# Reading an antibody interface through its mutations: a DUF732 target

The target was a DUF732 domain-containing protein from Mycobacteriaceae, and the sequence used may represent only one domain. The binder was an antibody Fv, made of heavy-chain (HC) and light-chain (LC) variable domains.

Target sequence: MKYLVGIMLSLAAGAVASATPAAASEDEFVREMQTRYAFLTDGQLRAEGAKICSVLGGGTPASDAVGMVREDLGVSISAAGEIVSAAVVQLGC

Starting design: VH: EVQLVQSGAEVKKPGASVKVSCKASGYTFTNHSMHWVRQAPGQGLEWIGGINPKFGKAVYRRKFQGRVTMTADTSTSTVYMELSSLRSEDTAVYYCARGSKFDALEVWGQGTLVTVSS VL: DVQVTQSPSSLSASVGDRVTITCRSSQSVYSPWTGYLLSWYLHKPGKAPQLLIYEISNRESGVPDRFSGSGSGTDFTLTISSLQPEDFATYYCMQVDGMILTFGQGTKVEIK

Structure prediction before any mutation:
């Protein structure tokens, strides 16, 4: 209990910083993409962002991920490319 | 063969509305965006907006926001563009064009002349 | 948003001439995933426009190899290596930026 509390306080400060930037990163991704693509909902962008990270982490080529986003969200290939790029940068995938 | 066939010419008075149709054939209608482009006499090509027929979602050039509505009917493979509060400067040939997967306008309709005069 | 300007607005040329038309975007629209989405069109009075070149340099099916495109950044070029009688027309570039498509003002190629 003493070690967990001490570790939790030190790791909680680090974990809070890590968790906070990760949550802020997803919110920033959604906000930035909605600024240009207001017809995309919060839920659509969060689900698609997670899907992008999953397929890229599984070895899917970036061009296939762009095609996937175009079909999933019904956007232009230009917009899909921007969304994949923003997901990579903002979500760390 | 991919074809886009538009409705016939229209003559309208200022303040009226016009609705132009574009019937698609030869491909899966919901797989491609559809765009509307016009050319007024002596002017260049001007993009008005585009629609994704799968989602029924449209994006318009800011200049036309509030005066244009684009809709798609998947049961008839037809896209419509309605332009309201017509002015004489809206006199133009209106084209529908199918977007490629690279966002190029690869297939065009024959054009619809809309004339706005008193 | 992105503005697209063509140069020249018109030109006079003879059959067999090499013709160069330039297109400039007000800002660079590049993605490592999609590249530049810039296309070129030919338009004759009384006919629908025709796609010539997509993604800067790719010829559309059925377009003669005398048509070529190049460029990067904000500057793009359509070249007709040896002008033919059927090539007298107005040419447009078009830049894609997100969901927005923007045409240049056009370049009229006239017979000298």
């Amino acid at each position: 209990m003493k070690y967990l509390v001490g570790i939790m306080l030190s790791l909680a400060a680090g974990a809070v910083a890590s968790a906070t930037p990760a949550a802020a990163s997803e919110d920033e991704f959604v906000r930035e993409m909605q600024t240009r693509y207001a017809f995309l909902t919060d839920g659509q962008l969060r689900a698609e962002g997670a899907k992008i990270c999953s397929v890229l982490g599984g070895g899917t080529p970036a061009s296939d991920a762009v095609g996937m986003v175009r079909e999933d969200l019904g956007v232009s290939i230009s917009a899909a490319g921007e969304i994949v790029s923003a997901a990579v940068v903002q979500l760390g995938c | 063969e991919v074809q886009l066939v538009q409705s016939g010419a229209e003559v309208k008075k200022p303040g009226a509305s016009v609705k132009v149709s574009c019937k698609a054939s030869g491909y899966t209608f919901t797989n491609h965006s559809m765009h509307w482009v016009r050319q007024a006499p002596g002017q260049g090509l001007e993009w008005i907006g585009g629609i994704n027929p799968k989602f029924g979602k449209a994006v318009y050039r800011r200049k036309f926001q509030g005066r244009v509505t684009m809709t798609a009917d998947t049961s008839t493979s037809t896209v419509y563009m309605e332009l309201s509060s017509l002015r004489s400067e809206d006199t133009a040939v209106y084209y529908c064009a199918r977007g490629s997967k690279f966002d190029a306008l690869e297939v065009w309709g024959q054009g619809t002349l809309v004339t706005v005069s008193s | 948003d992105v503005q697209v300007t063509q140069s020249p607005s018109s030109l006079s040329a003879s059959v067999g001439d090499r013709v160069t038309i330039t297109c400039r975007s007000s800002q660079s629209v590049y993605s490592p995933w999609t590249g530049y989405l810039l296309s070129w069109y030919l338009h004759k009075p009384g006919k629908a426009p025709q796609l010539l070149i997509y993604e800067i340099s790719n010829r559309e099916s059925g377009v003669p190899d005398r048509f070529s495109g190049s460029g990067s950044g904000t500057d793009f070029t359509l070249t007709i290596s040896s002008l033919q009688p059927e090539d007298f027309a107005t040419y447009y570039c078009m830049q894609v930026d997100g969901m927005i498509l923007t045409f240049g003002q056009g370049t009229k190629v006239e017979i000298k």

Numbering runs sequentially along each chain rather than following an antibody scheme. Binder residues carry an HC or LC label; all others belong to the target. Nothing was measured: every structure and outcome was computed.

The site centered on two target loops, around F39 and G74–S76, and their neighboring helices. At the start, HC N52 and HC F55 lay against G74, HC D103 hydrogen-bonded to the backbone of I77 and S78, and LC D97 formed a salt bridge with R36. Each candidate was built from the best design so far and compared with it.

## Candidate 1: LC M99A

The LC M99A variant was predicted to bind far worse than the start. In CDR-L3, the methionine had nestled against Y37, F39, V75, S76 and A79, bridging both loops. With alanine, no reliable binding arrangement emerged, suggesting that the starting interface depended on that long, flexible side chain.

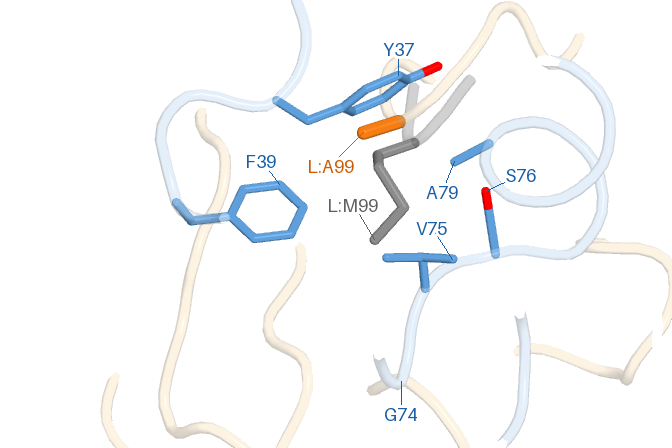
LC M99A near target Y37, F39, V75 and S76, with the old side chain gray, the new one orange and target residues blue. Here and below, any dashes link polar atoms that lie close in one sampled model; a bond that most other predictions lack is treated as absent in the text.

## Candidate 2: HC S33L

The binder bearing HC S33L far outperformed the start in predicted binding. This CDR-H1 serine had made no lasting contact, whereas leucine rested against F39, a natural pairing of aliphatic side chain and aromatic ring.

The antibody also shifted. HC N52 traded G74 for contact with F39 and a hydrogen bond to the L73 backbone, HC F55 left G74, and HC K54 hydrogen-bonded to the E71 backbone. The mutation was carried forward.

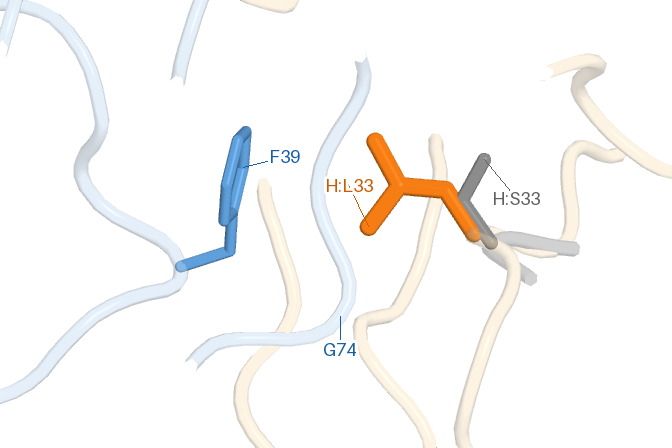
HC S33L near target F39 and G74, with the old binder overlaid on the new pose.

## Candidate 3: HC N52D and HC V59I

Together, HC N52D and HC V59I seemed to hurt predicted binding severely. In CDR-H2, the asparagine had bonded to the L73 backbone and the valine had touched A38 and F39; the variant could not be placed reliably. Aspartate lacks asparagine's hydrogen-bond donor and isoleucine adds bulk, so either could have been responsible.

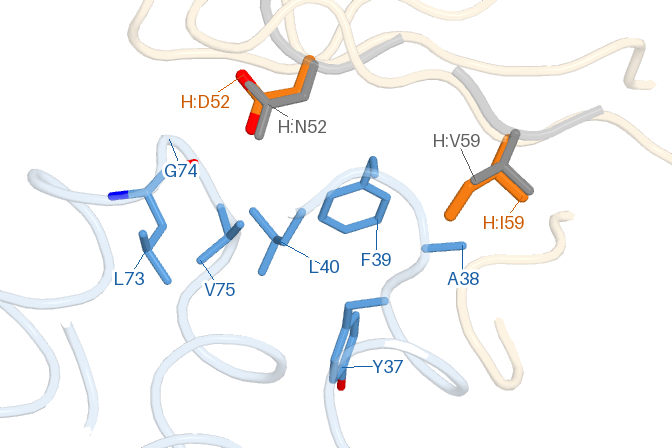
HC N52D and HC V59I overlaid on the earlier pose, near target A38, F39 and L73.

## Candidate 4: HC L33H

In the HC L33H variant, modelled binding was far weaker than in the best design so far. Leucine had packed against F39, but histidine yielded no convincing complex. Its polar, rigid ring probably fitted this hydrophobic contact poorly.

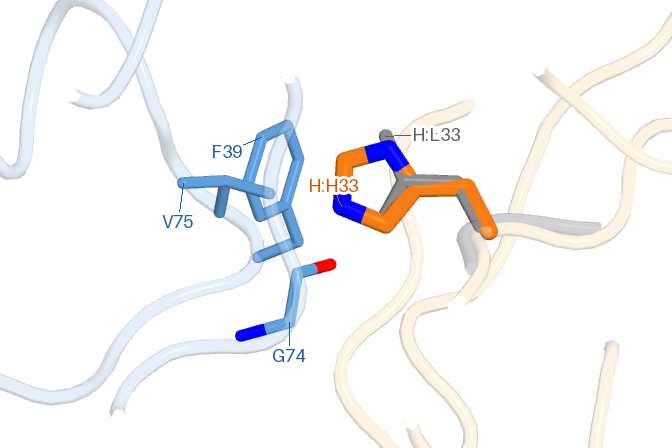
HC L33H overlaid on the earlier pose, near target F39, G74 and V75.

## Candidate 5: HC S100T and HC D103L

The variant with HC S100T and HC D103L was expected to bind far worse. In CDR-H3, the serine had only grazed S76, while the aspartate had hydrogen-bonded to S76 and S78. Leucine's side chain cannot make such bonds, a plausible cause, although the new geometry was uncertain and threonine may have contributed.

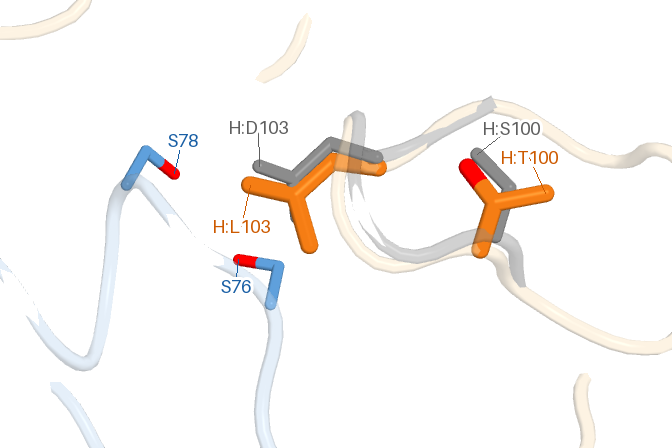
HC S100T and HC D103L overlaid on the earlier pose, near target S76 and S78.

## Candidate 6: HC K57Y and HC D103H

The binder bearing HC K57Y and HC D103H fell far below the best design so far in predicted binding. The lysine had lain along F39 and T41 and hydrogen-bonded to the A38 backbone, while the aspartate had held S76 and S78. Bulky rings may have disturbed either patch, but there was no dependable structure to show which.

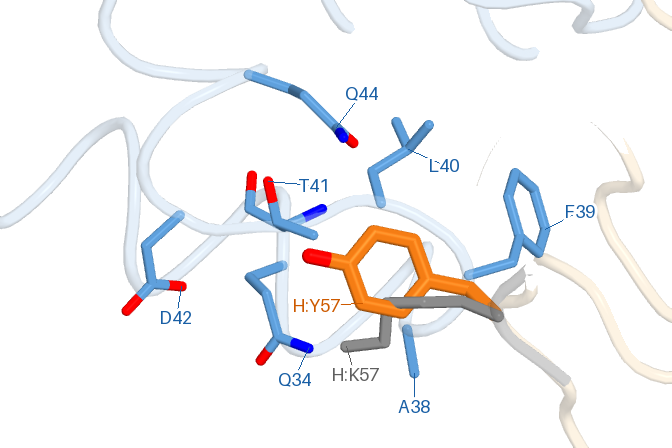
HC K57Y overlaid on the earlier pose, near target A38, F39 and T41.

## Candidate 7: HC N52E

HC N52E appeared to hurt computed binding. Glutamate lay against G74, giving up asparagine's contacts with F39 and the L73 backbone. As the antibody shifted, HC L33 moved from F39 to S76 and HC K54 lost its bond to E71. A new backbone hydrogen bond from HC N31 to R70 apparently did not compensate. The longer, charged side chain probably could not fit where asparagine had.

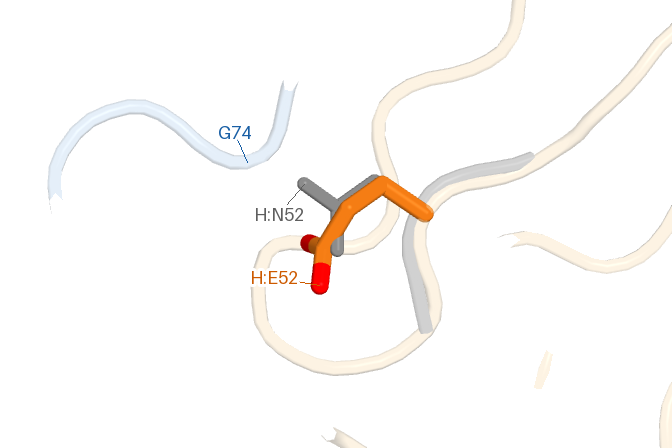
HC N52E near target G74, with the old binder overlaid on the new pose.

## Candidate 8: HC L33W and HC D103T

With HC L33W and HC D103T, predicted binding was far weaker, and the antibody's placement was unresolved. Tryptophan may have been too large for leucine's place beside F39, and threonine, shorter in reach and uncharged, may have missed aspartate's bonds to S76 and S78. Their effects could not be separated.

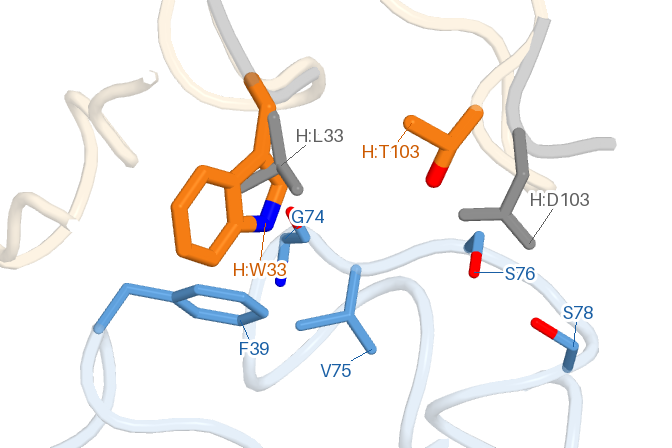
HC L33W and HC D103T overlaid on the earlier pose, near target F39, S76 and S78.

## Candidate 9: HC S100N and HC D103E

The variant with HC S100N and HC D103E was computed to bind far worse. Both mutations enlarged residues beside S76, and no trustworthy complex resulted. Because glutamate preserved the negative charge, charge alone seemed insufficient here. Its extra length may have spoiled the bonds to S76 and S78, or asparagine may have crowded the loop.

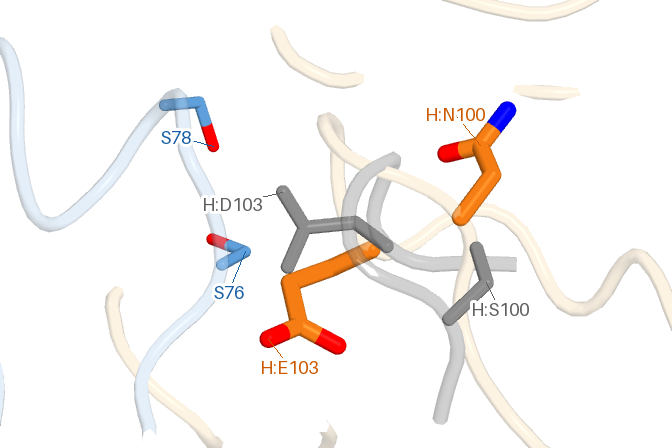
HC S100N and HC D103E near target S76 and S78.

## Candidate 10: HC K54Y and HC F55M

The binder bearing HC K54Y and HC F55M greatly underperformed the best design so far in the predictions. The lysine had bonded to the E71 backbone and touched D72 and L73, whereas tyrosine found no stable partner. Of phenylalanine's contacts with L40, Q44 and L73, methionine kept only L73. The antibody shifted, taking HC L33 and HC N52 off F39, which suggested that this part of CDR-H2 helped position its neighbors.

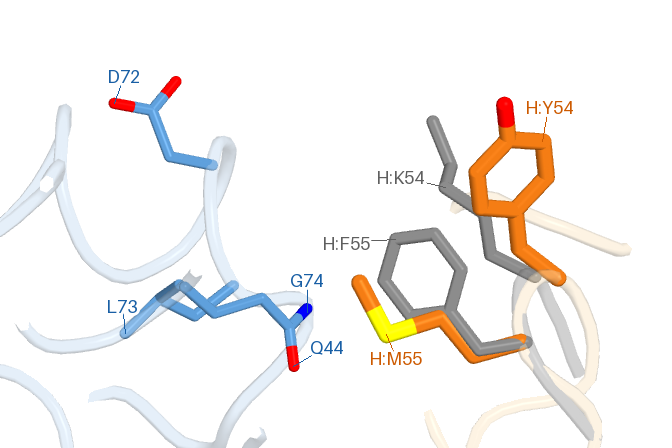
HC K54Y and HC F55M near target Q44, D72 and L73, with the old binder overlaid on the new pose.

## Candidate 11: HC N31S and LC L37P

Combining HC N31S with LC L37P seemed to impair modelled binding. The asparagine had brushed R70, E71 and G74, while serine only skimmed G74. In CDR-L1, proline lost leucine's packing against S78. HC D103 and LC T34 also let go of S78, although LC S31 gained a hydrogen bond to it. Proline may have distorted the loop, but neither mutation was tested alone.

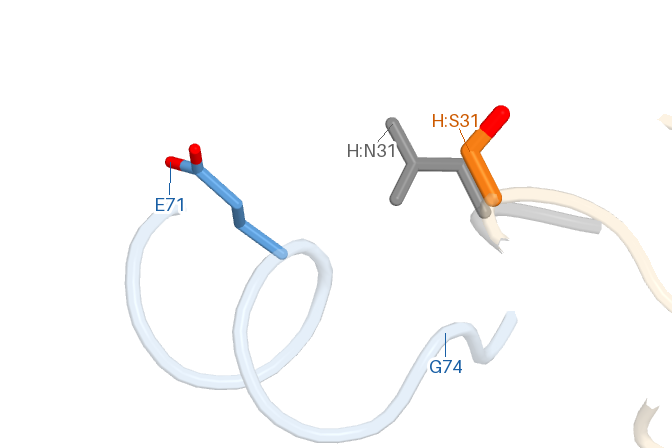
HC N31S near target E71 and G74.

## Candidate 12: LC L37S

In the LC L37S variant, predicted binding was about as strong as in the best design so far. Serine made only glancing contact with S78, and HC D103 again lost its bond to that residue. Neither the leucine nor that particular bond therefore seemed essential. The mutation was not kept.

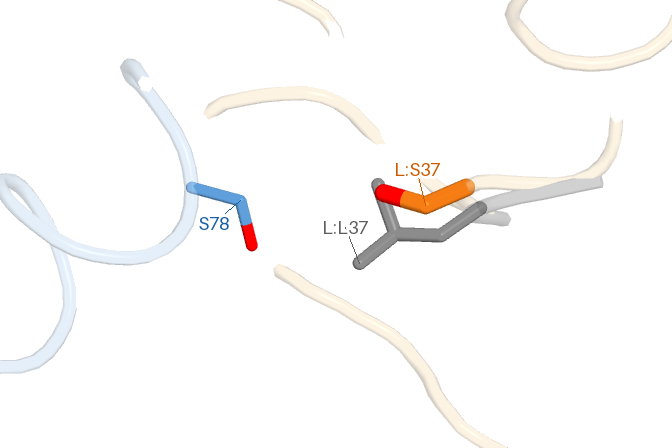
LC L37S beside target S78.

## Candidate 13: HC K101R and HC D103R

The variant with HC K101R and HC D103R was predicted to bind far worse. The lysine had lain against R70 and I77, with a main-chain hydrogen bond to I77. Arginine preserved the charge there, but at HC position 103 it reversed the charge and added bulk beside S76 and S78. That seemed the likelier problem, though no credible arrangement emerged to confirm it.

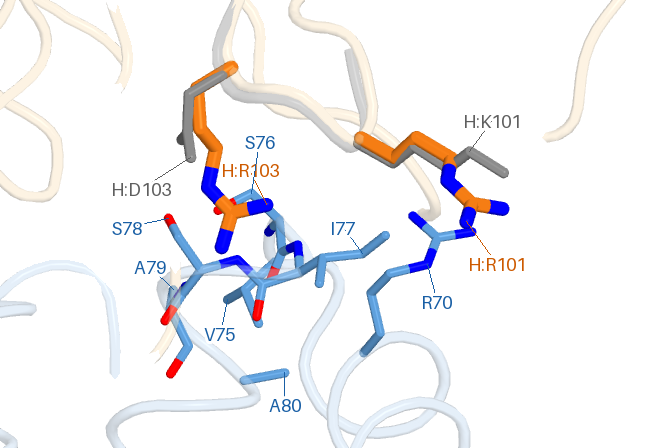
HC K101R and HC D103R overlaid on the earlier pose, near target R70, S76, I77 and S78.

## Candidate 14: HC G99Q and LC I56A

The binder bearing HC G99Q and LC I56A outperformed the best design so far in computed binding. Glutamine just reached S76, where glycine had made no lasting contact, and LC position 56, in CDR-L2, engaged the target neither before nor after. LC S31 replaced LC T34 against S78, and LC W33 lost a hydrogen bond to S85. These contacts did not explain the gain. Both mutations were carried forward.

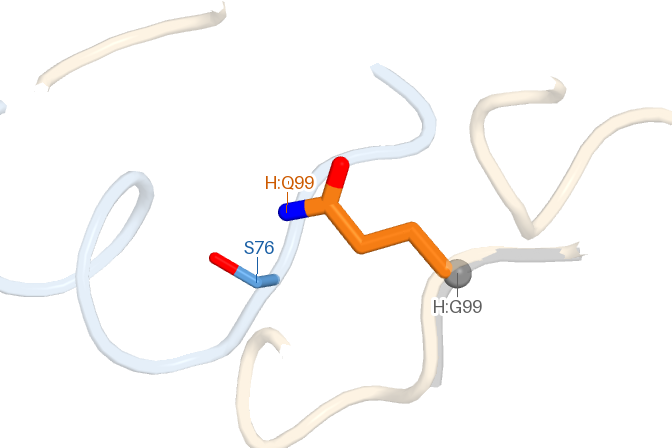
HC G99Q beside target S76.

## Candidate 15: LC M99A

On this background, LC M99A seemed to help predicted binding. By now the methionine packed only against F39. Alanine kept that contact and added a backbone-to-backbone hydrogen bond with R36, perhaps because its small size let the chains approach. The contrast with candidate 1 showed how much a mutation's effect can depend on the surrounding interface. It was carried forward.

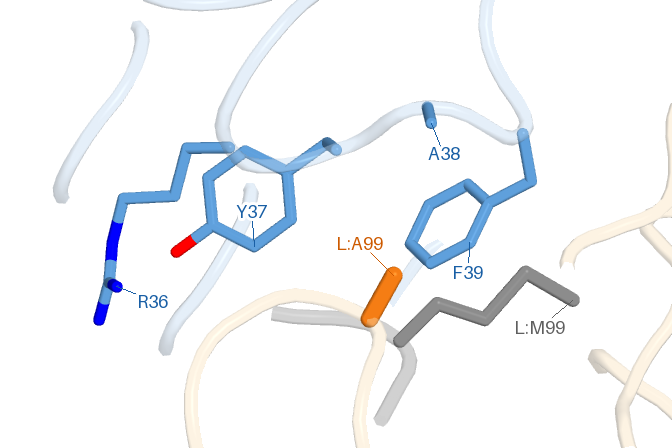
LC M99A near target R36, Y37, A38 and F39.

## Candidate 16: HC K54L and HC F55S

With HC K54L and HC F55S, modelled binding was about as strong as before. Leucine exchanged lysine's bonds to the E71 and D72 backbone for packing against L73. Serine exchanged phenylalanine's contacts with L40, Q44 and L73 for a hydrogen bond to the F39 backbone. The positions had swapped polar and hydrophobic roles, which may have balanced out. Neither mutation was kept.

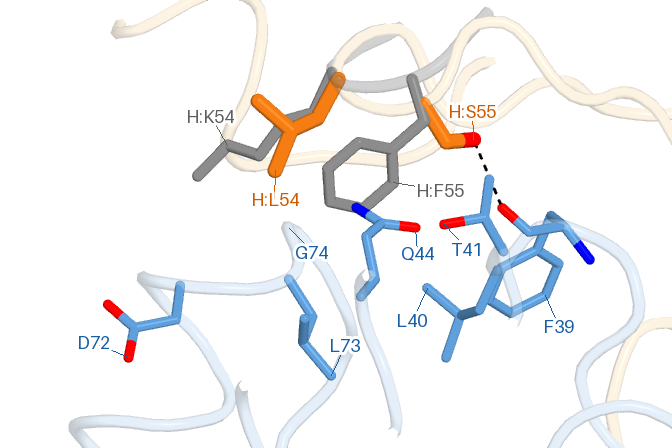
HC K54L and HC F55S near target F39, L40, Q44, D72 and L73.

## Candidate 17: HC L33V and HC K54N

The variant with HC L33V and HC K54N was expected to bind about the same. Valine still met F39, and asparagine retained the bond to the D72 backbone, though not to E71. Nearby, HC K57 lost T41 but hydrogen-bonded to the L40 backbone. The important chemistry apparently survived, but the pair was not adopted.

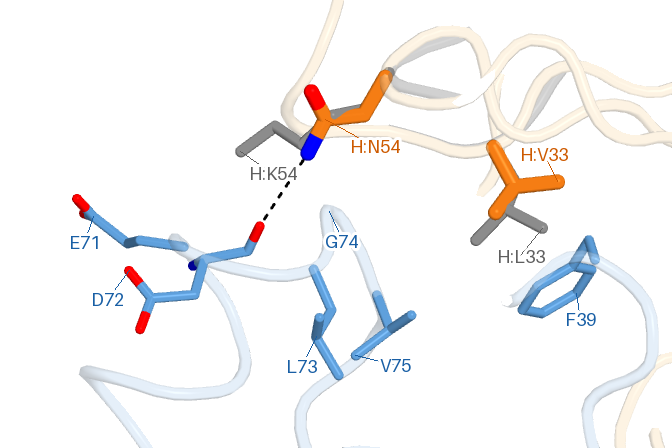
HC L33V and HC K54N near target F39, E71 and D72.

## The final design

Candidate 15 was the best overall. It carried HC S33L, HC G99Q, LC I56A and LC M99A, and was predicted to bind far better than the start, with a confidently modelled interface.

Final sequence: VH: EVQLVQSGAEVKKPGASVKVSCKASGYTFTNHLMHWVRQAPGQGLEWIGGINPKFGKAVYRRKFQGRVTMTADTSTSTVYMELSSLRSEDTAVYYCARQSKFDALEVWGQGTLVTVSS VL: DVQVTQSPSSLSASVGDRVTITCRSSQSVYSPWTGYLLSWYLHKPGKAPQLLIYEASNRESGVPDRFSGSGSGTDFTLTISSLQPEDFATYYCMQVDGAILTFGQGTKVEIK

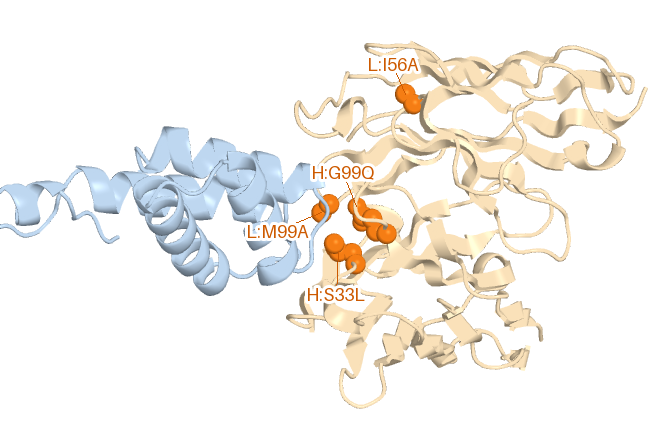
The whole final complex, with the target pale blue, the binder pale orange and side chains that differ from the start as orange spheres.

## What this target wants from a binder

Around target F39, the predictions favored a modest aliphatic side chain at HC position 33. Leucine served, as did valine in a paired change, while serine and histidine fared far worse. HC K57 and HC V59 lined the same loop.

Along the E71–L73 backbone, they favored hydrogen-bond donors, especially asparagine at HC position 52. HC positions 54 and 55 accepted a donor beside a hydrophobic residue in either order, though tyrosine with methionine fared poorly.

At S76–S78, they favored keeping HC D103, alongside HC K101 and HC F102 against I77. Every candidate replacing that aspartate fared far worse, although each carried a second mutation.

On the light chain, the favored design placed aromatic LC W33 against A62, S63, V66 and G81, and acidic LC D97 opposite R36. Alanine was preferred at LC position 99 only with the other retained mutations present.

The predictions argued against acids at HC position 52, rings at HC position 33 and, more tentatively, proline at LC position 37. They also cautioned against trimming a large side chain while it still bridged the target's two loops.